Interviewer: The target is a DinB family protein from Lewinellaceae: MVVTDIHAQEYGAFYAGYLSRVPSPLTLSEALTTSGDMLLEYLYALDPEHADYAYAPDKWTIAQALQHLIDTERIFAYRSLRLGRRDSTPLPGFDQDEYAARADLTHRRFPEMIGEFAGIRQSTVTLFASFTEADLSFIGTASGYPISCRAMGFIIAGHTFHHQRIYVERYGHGKPANAGEENTEG

The starting minibinder is: KVDLSDEQEIQAYLYSHIDKYENKEEYLAFSRKFLEENGLDLESENIKKMLAELAKFWDMFYP

Structure prediction before any mutation:
């Protein structure tokens, strides 16, 4: 199945921005693998001293965006498990800005965070490979909106493609923490 | 033009075009123009709420 098989009734409309990031030829398995590999390629090429770079004063650092990707995938994989088990229990939302503000990254090593993402993505890929077509088609509720198991999988991939695109287009190679204070680029 | 007879389809279309604009103001200007060109009343309660949700989503999408 490909992202264009997902009907509008299977997700909250705000996920359309993330779903639009998924290349239409990719199967669900290919979307999860490719988005993960593209993000890891960027992260492995990055100098760890650039992890605290932000391209503007009001934007997340590279490390903050990676923590957000990890947190979000843990929540989305949890939702995917419950949906894949045909669990109709309404699932709560979360506030990404509150989570980012609460995450204390001063004790986190950036290479360890990369390893955490890689491990979580491999778990997500394995989880979705275990689902039947009937499991994938089940529609439950999250954040007060309908959500199918298969839509959740494409949203995980699309969310990762989205942040990988921001990394490449706006963060570039990053800069050392002491160099980012005079960022005048538009 | 897309035939947008369903609020969810209209919202999905506007959300999927968020990355084509350099800033929030341009995105919201596009969204208002699109809604007007499709015969929707920018002063209606539902459309005002939709525009507020798009503005909030911009900040979420580019954190």
């Amino acid at each position: 199945m490909v992202v264009t098989d997902i009907h509008a009734q299977e997700y909250g409309a705000f996920y359309a921005g993330y779903l639009s990031r998924v290349p239409s030829p990719l199967t669900l398995s290919e979307a999860l693998t490719t988005s993960g590999d593209m993000l890891l390629e960027y992260l492995y090429a990055l100098d760890p001293e650039h992890a605290d770079y932000a391209y503007a004063p009001d934007k997340w650092t590279i490390a903050q965006a990676l923590q957000h990707l990890i947190d979000t995938e843990r929540i989305f994989a949890y939702r995917s498990l419950r949906l894949g088990r045909r669990d109709s229990t309404p699932l709560p939302g979360f506030d990404q800005d509150e989570y980012a503000a609460r995450a204390d990254l001063t004790h986190r090593r950036f290479p360890e965070m990369i390893g955490e993402f890689a491990g979580i993505r491999q778990s997500t890929v394995t989880l979705f490979a275990s689902f039947t077509e009937a499991d994938l088609s089940f529609i439950g509720t999250a954040s007060g909106y309908p959500i199918s198991c298969r839509a959740m999988g494409f949203i995980i991939a699309g969310h990762t493609f989205h942040h990988q695109r921001i990394y490449v287009e706006r963060y570039g190679h990053g800069k050392p923490a002491n160099a980012g204070e005079e960022n005048t680029e538009g | 033009k897309v035939d947008l007879s369903d609020e969810q389809e209209i919202q999905a279309y506007l959300y999927s075009h968020i990355d084509k604009y350099e800033n929030k103001e341009e995105y919201l200007a596009f969204s208002r123009k699109f809604l007007e060109e499709n015969g929707l009343d920018l002063e209606s309660e539902n459309i005002k709420k939709m525009l507020a949700e798009l503005a909030k989503f911009w900040d979420m999408f580019y954190p």

Designer: Every structure and outcome here comes from computation, and no affinity has been measured.

Interviewer: What do A12V and Y15Q do in the binder's first helix?

Designer: They give a predicted loss. V12 sits closer against target A13, but Q15 trades the tyrosine's packing against target A13 and F14 for a hydrogen bond to the F14 backbone. Binder D19 also loses its salt bridge to target R165. The start remains the incumbent.

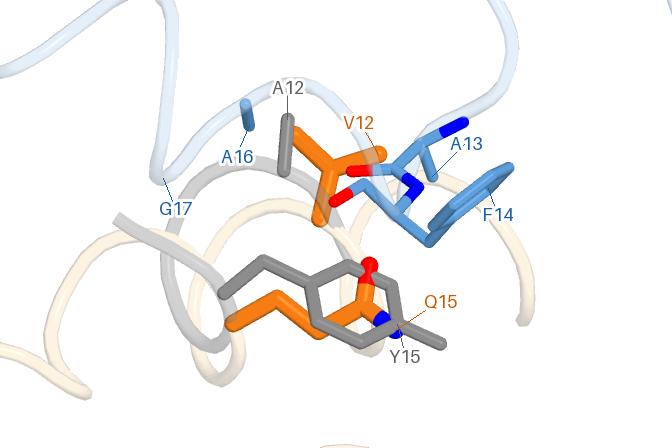
Y15Q and A12V beside target A13, F14, A16 and G17, with old side chains gray, new ones orange and target residues blue. The close-ups each come from a single predicted structure, whose polar contacts are dashed; the description keeps to bonds found in a majority of the models.

Interviewer: How about D19E in that helix, with Y62F in the terminal loop?

Designer: That design is predicted to bind worse. E19 keeps the salt bridges to target R21 and R165, and F62 still rests against target I166 and R170. The acid is longer and the ring lacks its hydroxyl, but the unchanged contacts don't explain the loss.

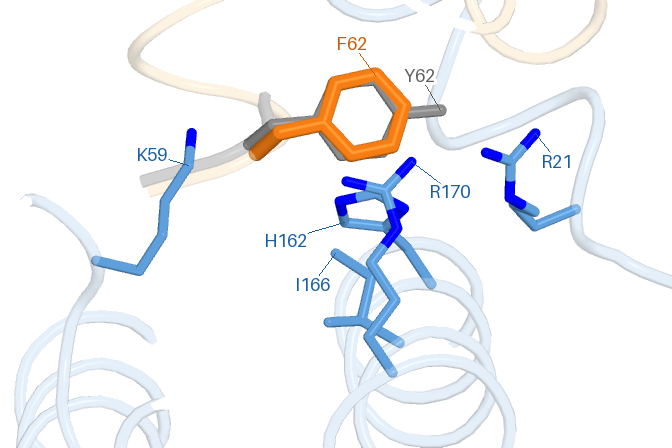
Y62F with target K59, I166 and R170.

Interviewer: And S16F in helix 1, F57M in helix 3, and Y62Q?

Designer: A large predicted loss, with no reliable binding mode. In the incumbent, S16 lies against target A16, F57 against target F14 and Y18, and Y62 against target I166 and R170. Added bulk or a missing ring could matter, but no mutation is isolated.

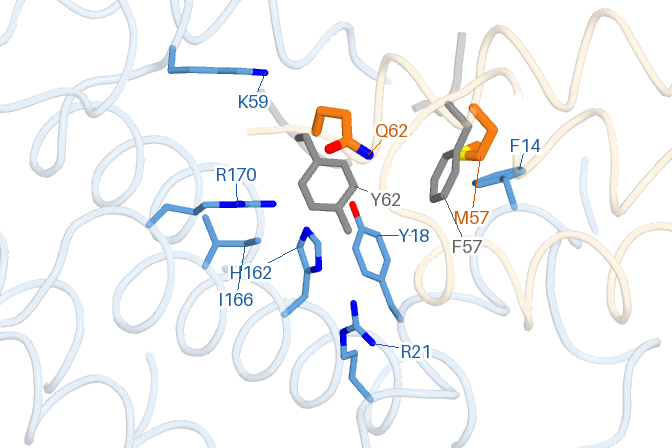
Y62Q and F57M near target F14, Y18, I166 and R170.

Interviewer: What happens with A12M and, in helix 3, F61Q?

Designer: They are predicted to be tolerated, leaving the incumbent in place. M12 reaches across target A8, Y11, A13 and A16. Q61 gives up the ring's contacts with target G17 and R21 but hydrogen-bonds through its side chain to target Y18 and H162. These additions may offset the lost packing.

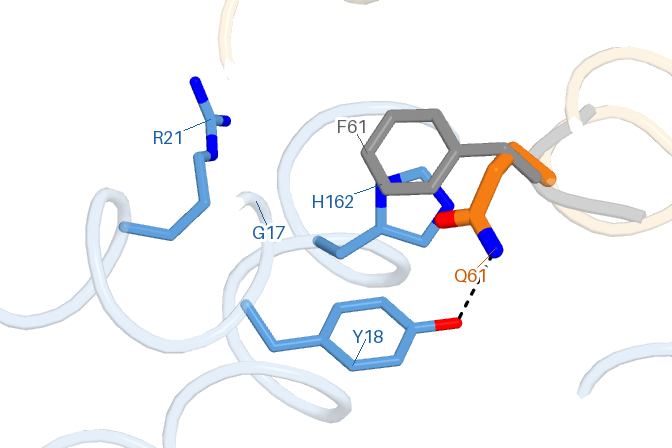
F61Q among target G17, Y18, R21 and H162.

Interviewer: Suppose we combine Y15A, F61Y and, at the binder's tip, P63K?

Designer: Predicted binding is about unchanged, so the incumbent stays. A15 loses the contact with target F14, while Y61 adds a hydrogen bond to target H162. K63 leaves target H163 but stays against target W60 and forms a salt bridge with target D97. The polar bonds may compensate for lost surface.

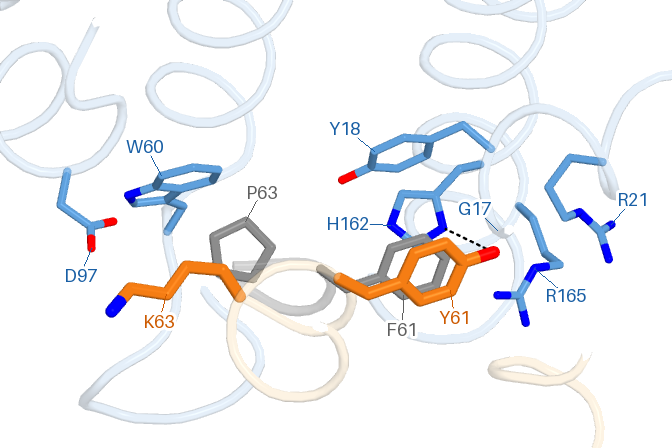
F61Y and P63K with target Y18, W60, D97 and H162.

Interviewer: What about F61Y with F57L and Y62R?

Designer: This is predicted to be severely damaging, and the binder has no convincing placement. F61Y was tolerated in other company, so suspicion falls on removing the rings that meet target F14 and Y18, and target I166 and R170.

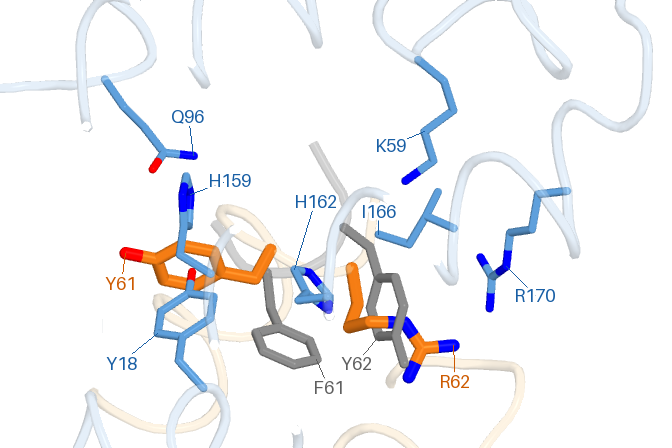
F61Y and Y62R, laid onto the incumbent's pose, near target Y18, H162, I166 and R170.

Interviewer: And D19S, Y62P and P63Q?

Designer: The design is predicted to bind far worse, without a trustworthy pose. It removes the acid paired with target R21 and R165, the ring against target I166, and the proline against target W60 and H163. Any of these could contribute.

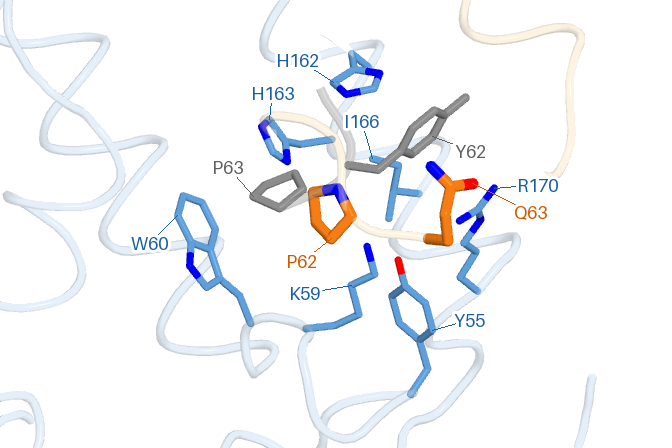
Y62P and P63Q, overlaid on the incumbent's pose, with target W60, H163, I166 and R170.

Interviewer: How does D19S fare with M60K in helix 3?

Designer: Again a large predicted loss, and the placement is uncertain. Serine cannot form the aspartate's salt bridges. Lysine replaces a methionine lying against target Q96, and the extra positive charge may also suit this arginine-bearing site poorly.

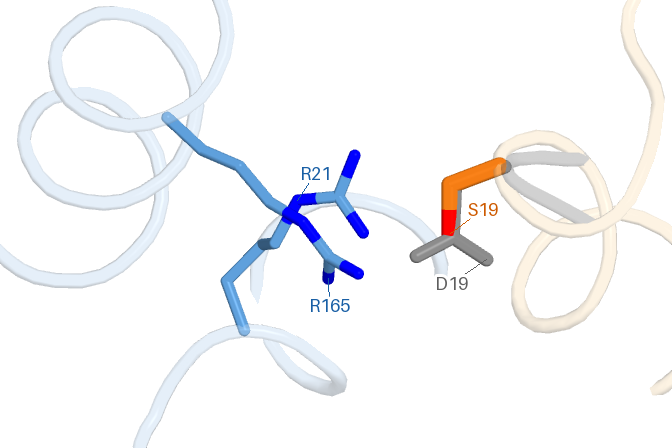
D19S, superimposed on the incumbent's pose, beside target R21 and R165.

Interviewer: What if the mutations are Y15F and F61I?

Designer: They are predicted to impair binding greatly, leaving no dependable pose. Position 15 keeps a ring but loses its hydroxyl. Branched isoleucine may fit poorly where the flat F61 ring meets target G17, Y18 and H162, though the pair doesn't separate those effects.

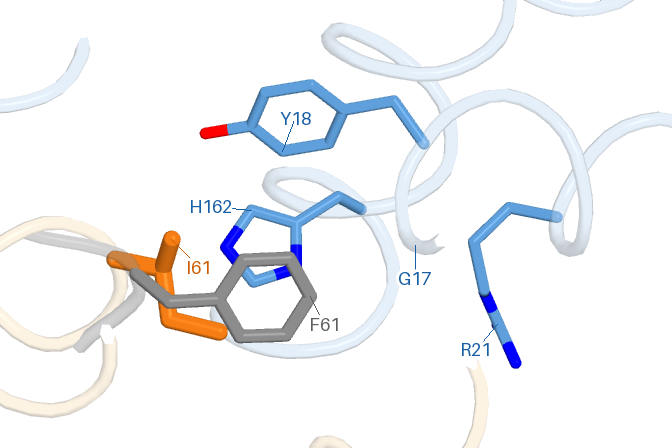
F61I with target G17, Y18, R21 and H162.

Interviewer: And Y15E with P63I?

Designer: Predicted binding is much worse, and no clear arrangement emerges. Glutamate brings a charge to the nonpolar patch at target A13 and F14. Isoleucine replaces the compact, rigid proline beside target W60. Either could be unfavorable.

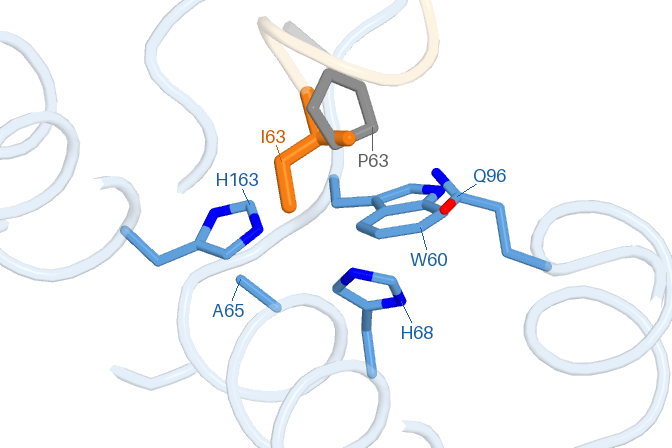
P63I near target W60, H68 and H163.

Interviewer: What comes of F57L with P63W?

Designer: A large predicted loss. W63 spreads over target W60, H68, L69, I166 and their neighbors, and hydrogen-bonds to target H163. However, L57 no longer reaches target Y18, binder D19 loses target R165, and binder M60 loses its backbone hydrogen bond to target Q96. The bulky tip may gain its contacts at the expense of the overall fit.

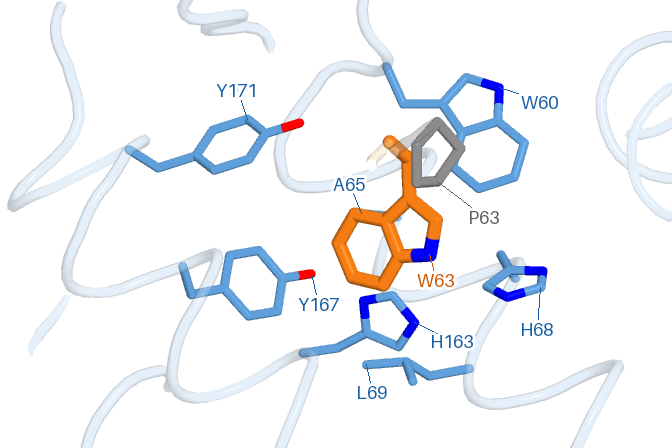
P63W among target W60, H68, L69 and H163.

Interviewer: How about E22M, in the loop after helix 1, with M60V?

Designer: This is predicted to be advantageous and becomes the incumbent. E22 had no steady contact, and M22 only grazes target R170. The smaller V60 stops packing against target Q96 but keeps the backbone hydrogen bond. Those contacts offer no clear reason for the gain.

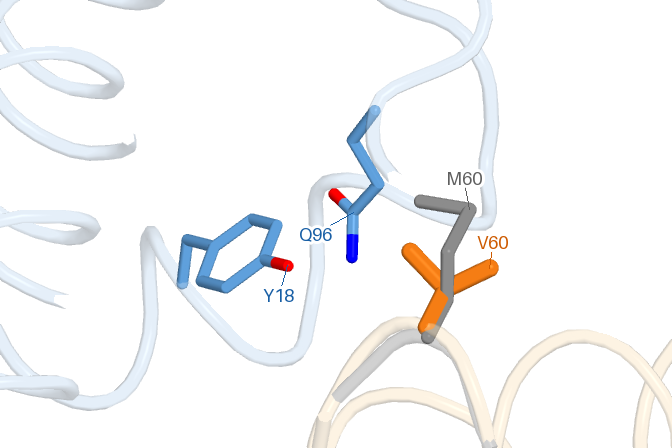
M60V beside target Y18 and Q96.

Interviewer: On that background, what do Y15G and P63N do?

Designer: They are predicted to be very damaging, with no credible docking. Glycine removes the side chain facing target A13 and F14 and may loosen helix 1. Asparagine replaces the proline against target W60 with something more polar and flexible.

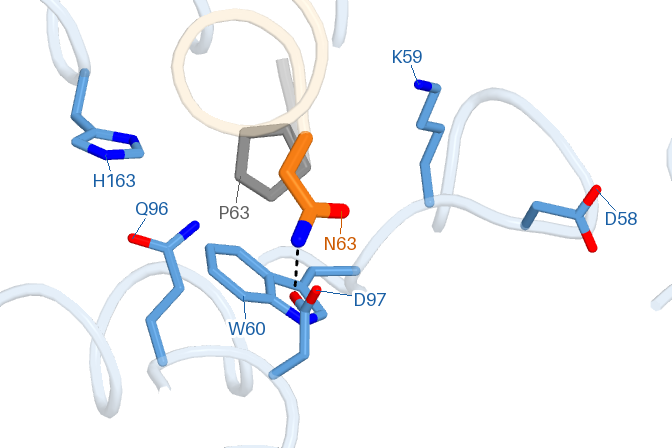
P63N near target K59, W60 and H163.

Interviewer: And Q11A in helix 1, with N23S in the following loop?

Designer: A predicted gain, and both carry forward. Position 11 only brushes target A13 before and after, and position 23 makes no lasting contact. Binder A12 now settles against target A13, so the helix may seat better, perhaps because alanine favors helical structure.

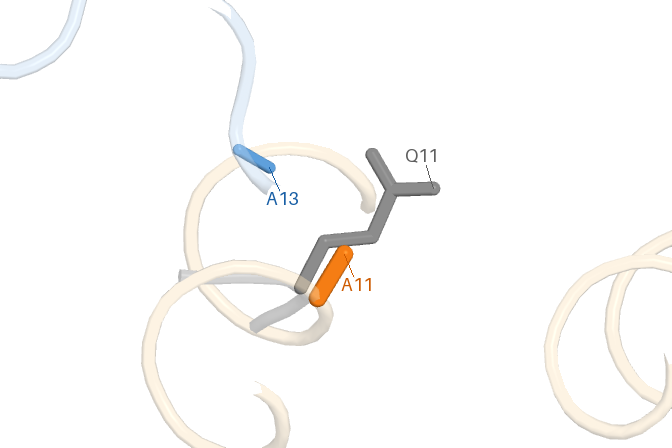
Q11A beside target A13.

Interviewer: What about L4M near the binder's start, with L54M and F57M in helix 3?

Designer: They are predicted to improve binding, giving a new incumbent. Positions 4 and 54 stay out of steady contact. M57 keeps target F14 but lets go of target Y18, and binder S16 gains a backbone hydrogen bond to target S20. No single mutation earns the credit, but position 57 evidently can do without a ring.

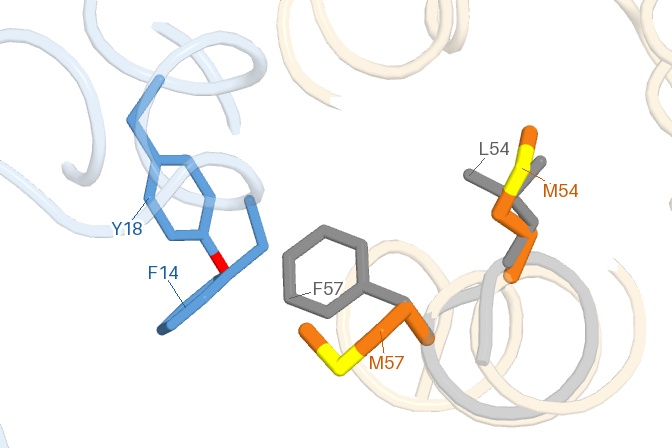
F57M and L54M with target F14 and Y18.

Interviewer: How do D59L in helix 3 and Y62R compare with that?

Designer: The design is predicted to bind worse, despite new contacts from binder D6 and Q8. L59 loses a faint contact with target Q96. R62 keeps its backbone hydrogen bond to target K59 but none of the tyrosine's packing against target H162, I166 and R170. A positive side chain probably suits those basic surroundings poorly.

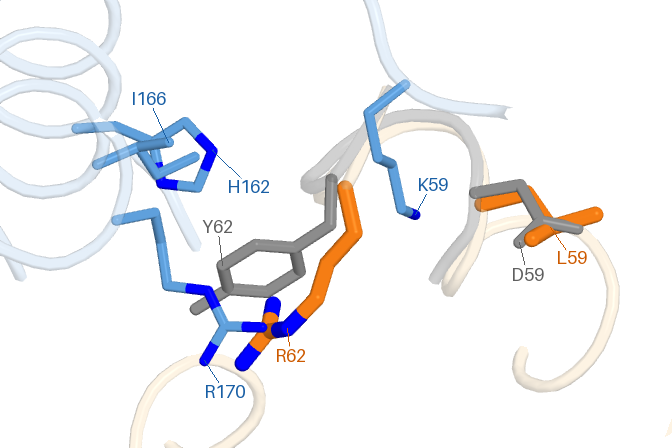
Y62R and D59L near target K59, H162, I166 and R170.

Interviewer: And Y21A, just after helix 1, with F61S?

Designer: That pair brings a predicted loss. Position 21 is marginal to target R170 either way. S61 retains the backbone hydrogen bond to target H162 but loses the packing against target G17, Y18 and H162. Serine is probably too short to fill space that glutamine and tyrosine could reach.

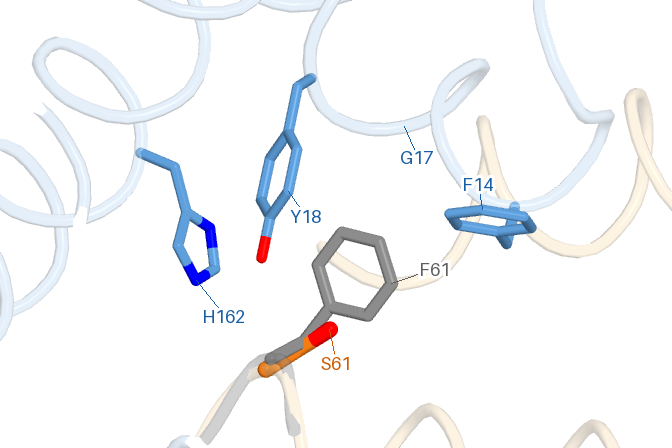
F61S with target G17, Y18 and H162.

Interviewer: What do Y15H and M57A do?

Designer: They are predicted to impair binding. H15 still meets target A13 and F14, while A57 still touches target F14, now joined by binder V60. Smaller side chains may cover that patch less well, but the contacts don't settle it.

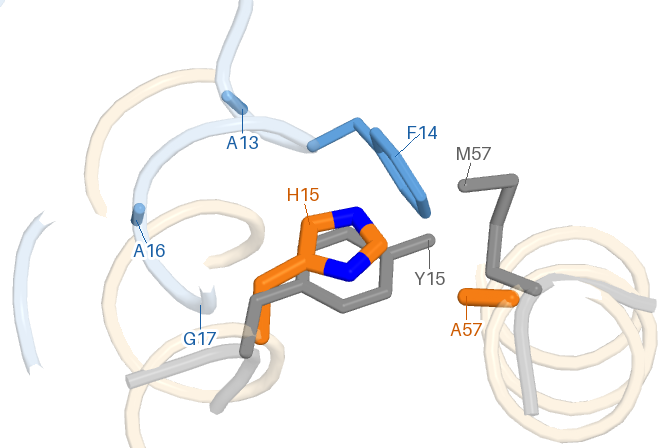
Y15H and M57A near target A13 and F14.

Interviewer: Which design is best overall?

Designer: The one carrying L4M, Q11A, E22M, N23S, L54M, F57M and M60V. It is predicted to bind far better than the start, with a confidently modelled interface: KVDMSDEQEIAAYLYSHIDKYMSKEEYLAFSRKFLEENGLDLESENIKKMLAEMAKMWDVFYP

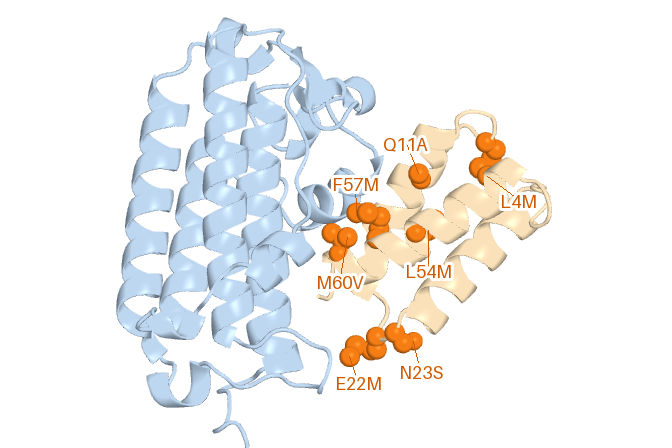
The whole final complex, with the target pale blue, the binder pale orange and side chains that differ from the start as orange spheres.

Interviewer: So what does this target want from a binder?

Designer: The predictions favor nonpolar cover for target A13 and F14, supplied by binder A12, Y15 and M57, with a small S16 against target A16 and an aspartate at 19 for target R21 and R165. At the other end, they favor backbone hydrogen bonds from binder positions 60, 61 and 62 to target Q96, H162 and K59. Binder F61 lies against target Y18 and H162, Y62 against target I166 and R170, and P63 against target W60 and H163.

There is some latitude: glutamine or tyrosine at 61, alanine at 15 and lysine at 63 are tolerated in particular combinations. The predictions disfavor designs that remove the acid at 19, replace Y62, put serine or isoleucine at 61, or add tryptophan at 63. Because mutations came in groups, these preferences are inferences. Every predicted gain keeps Y15, D19, F61, Y62 and P63 and adjusts the residues around them.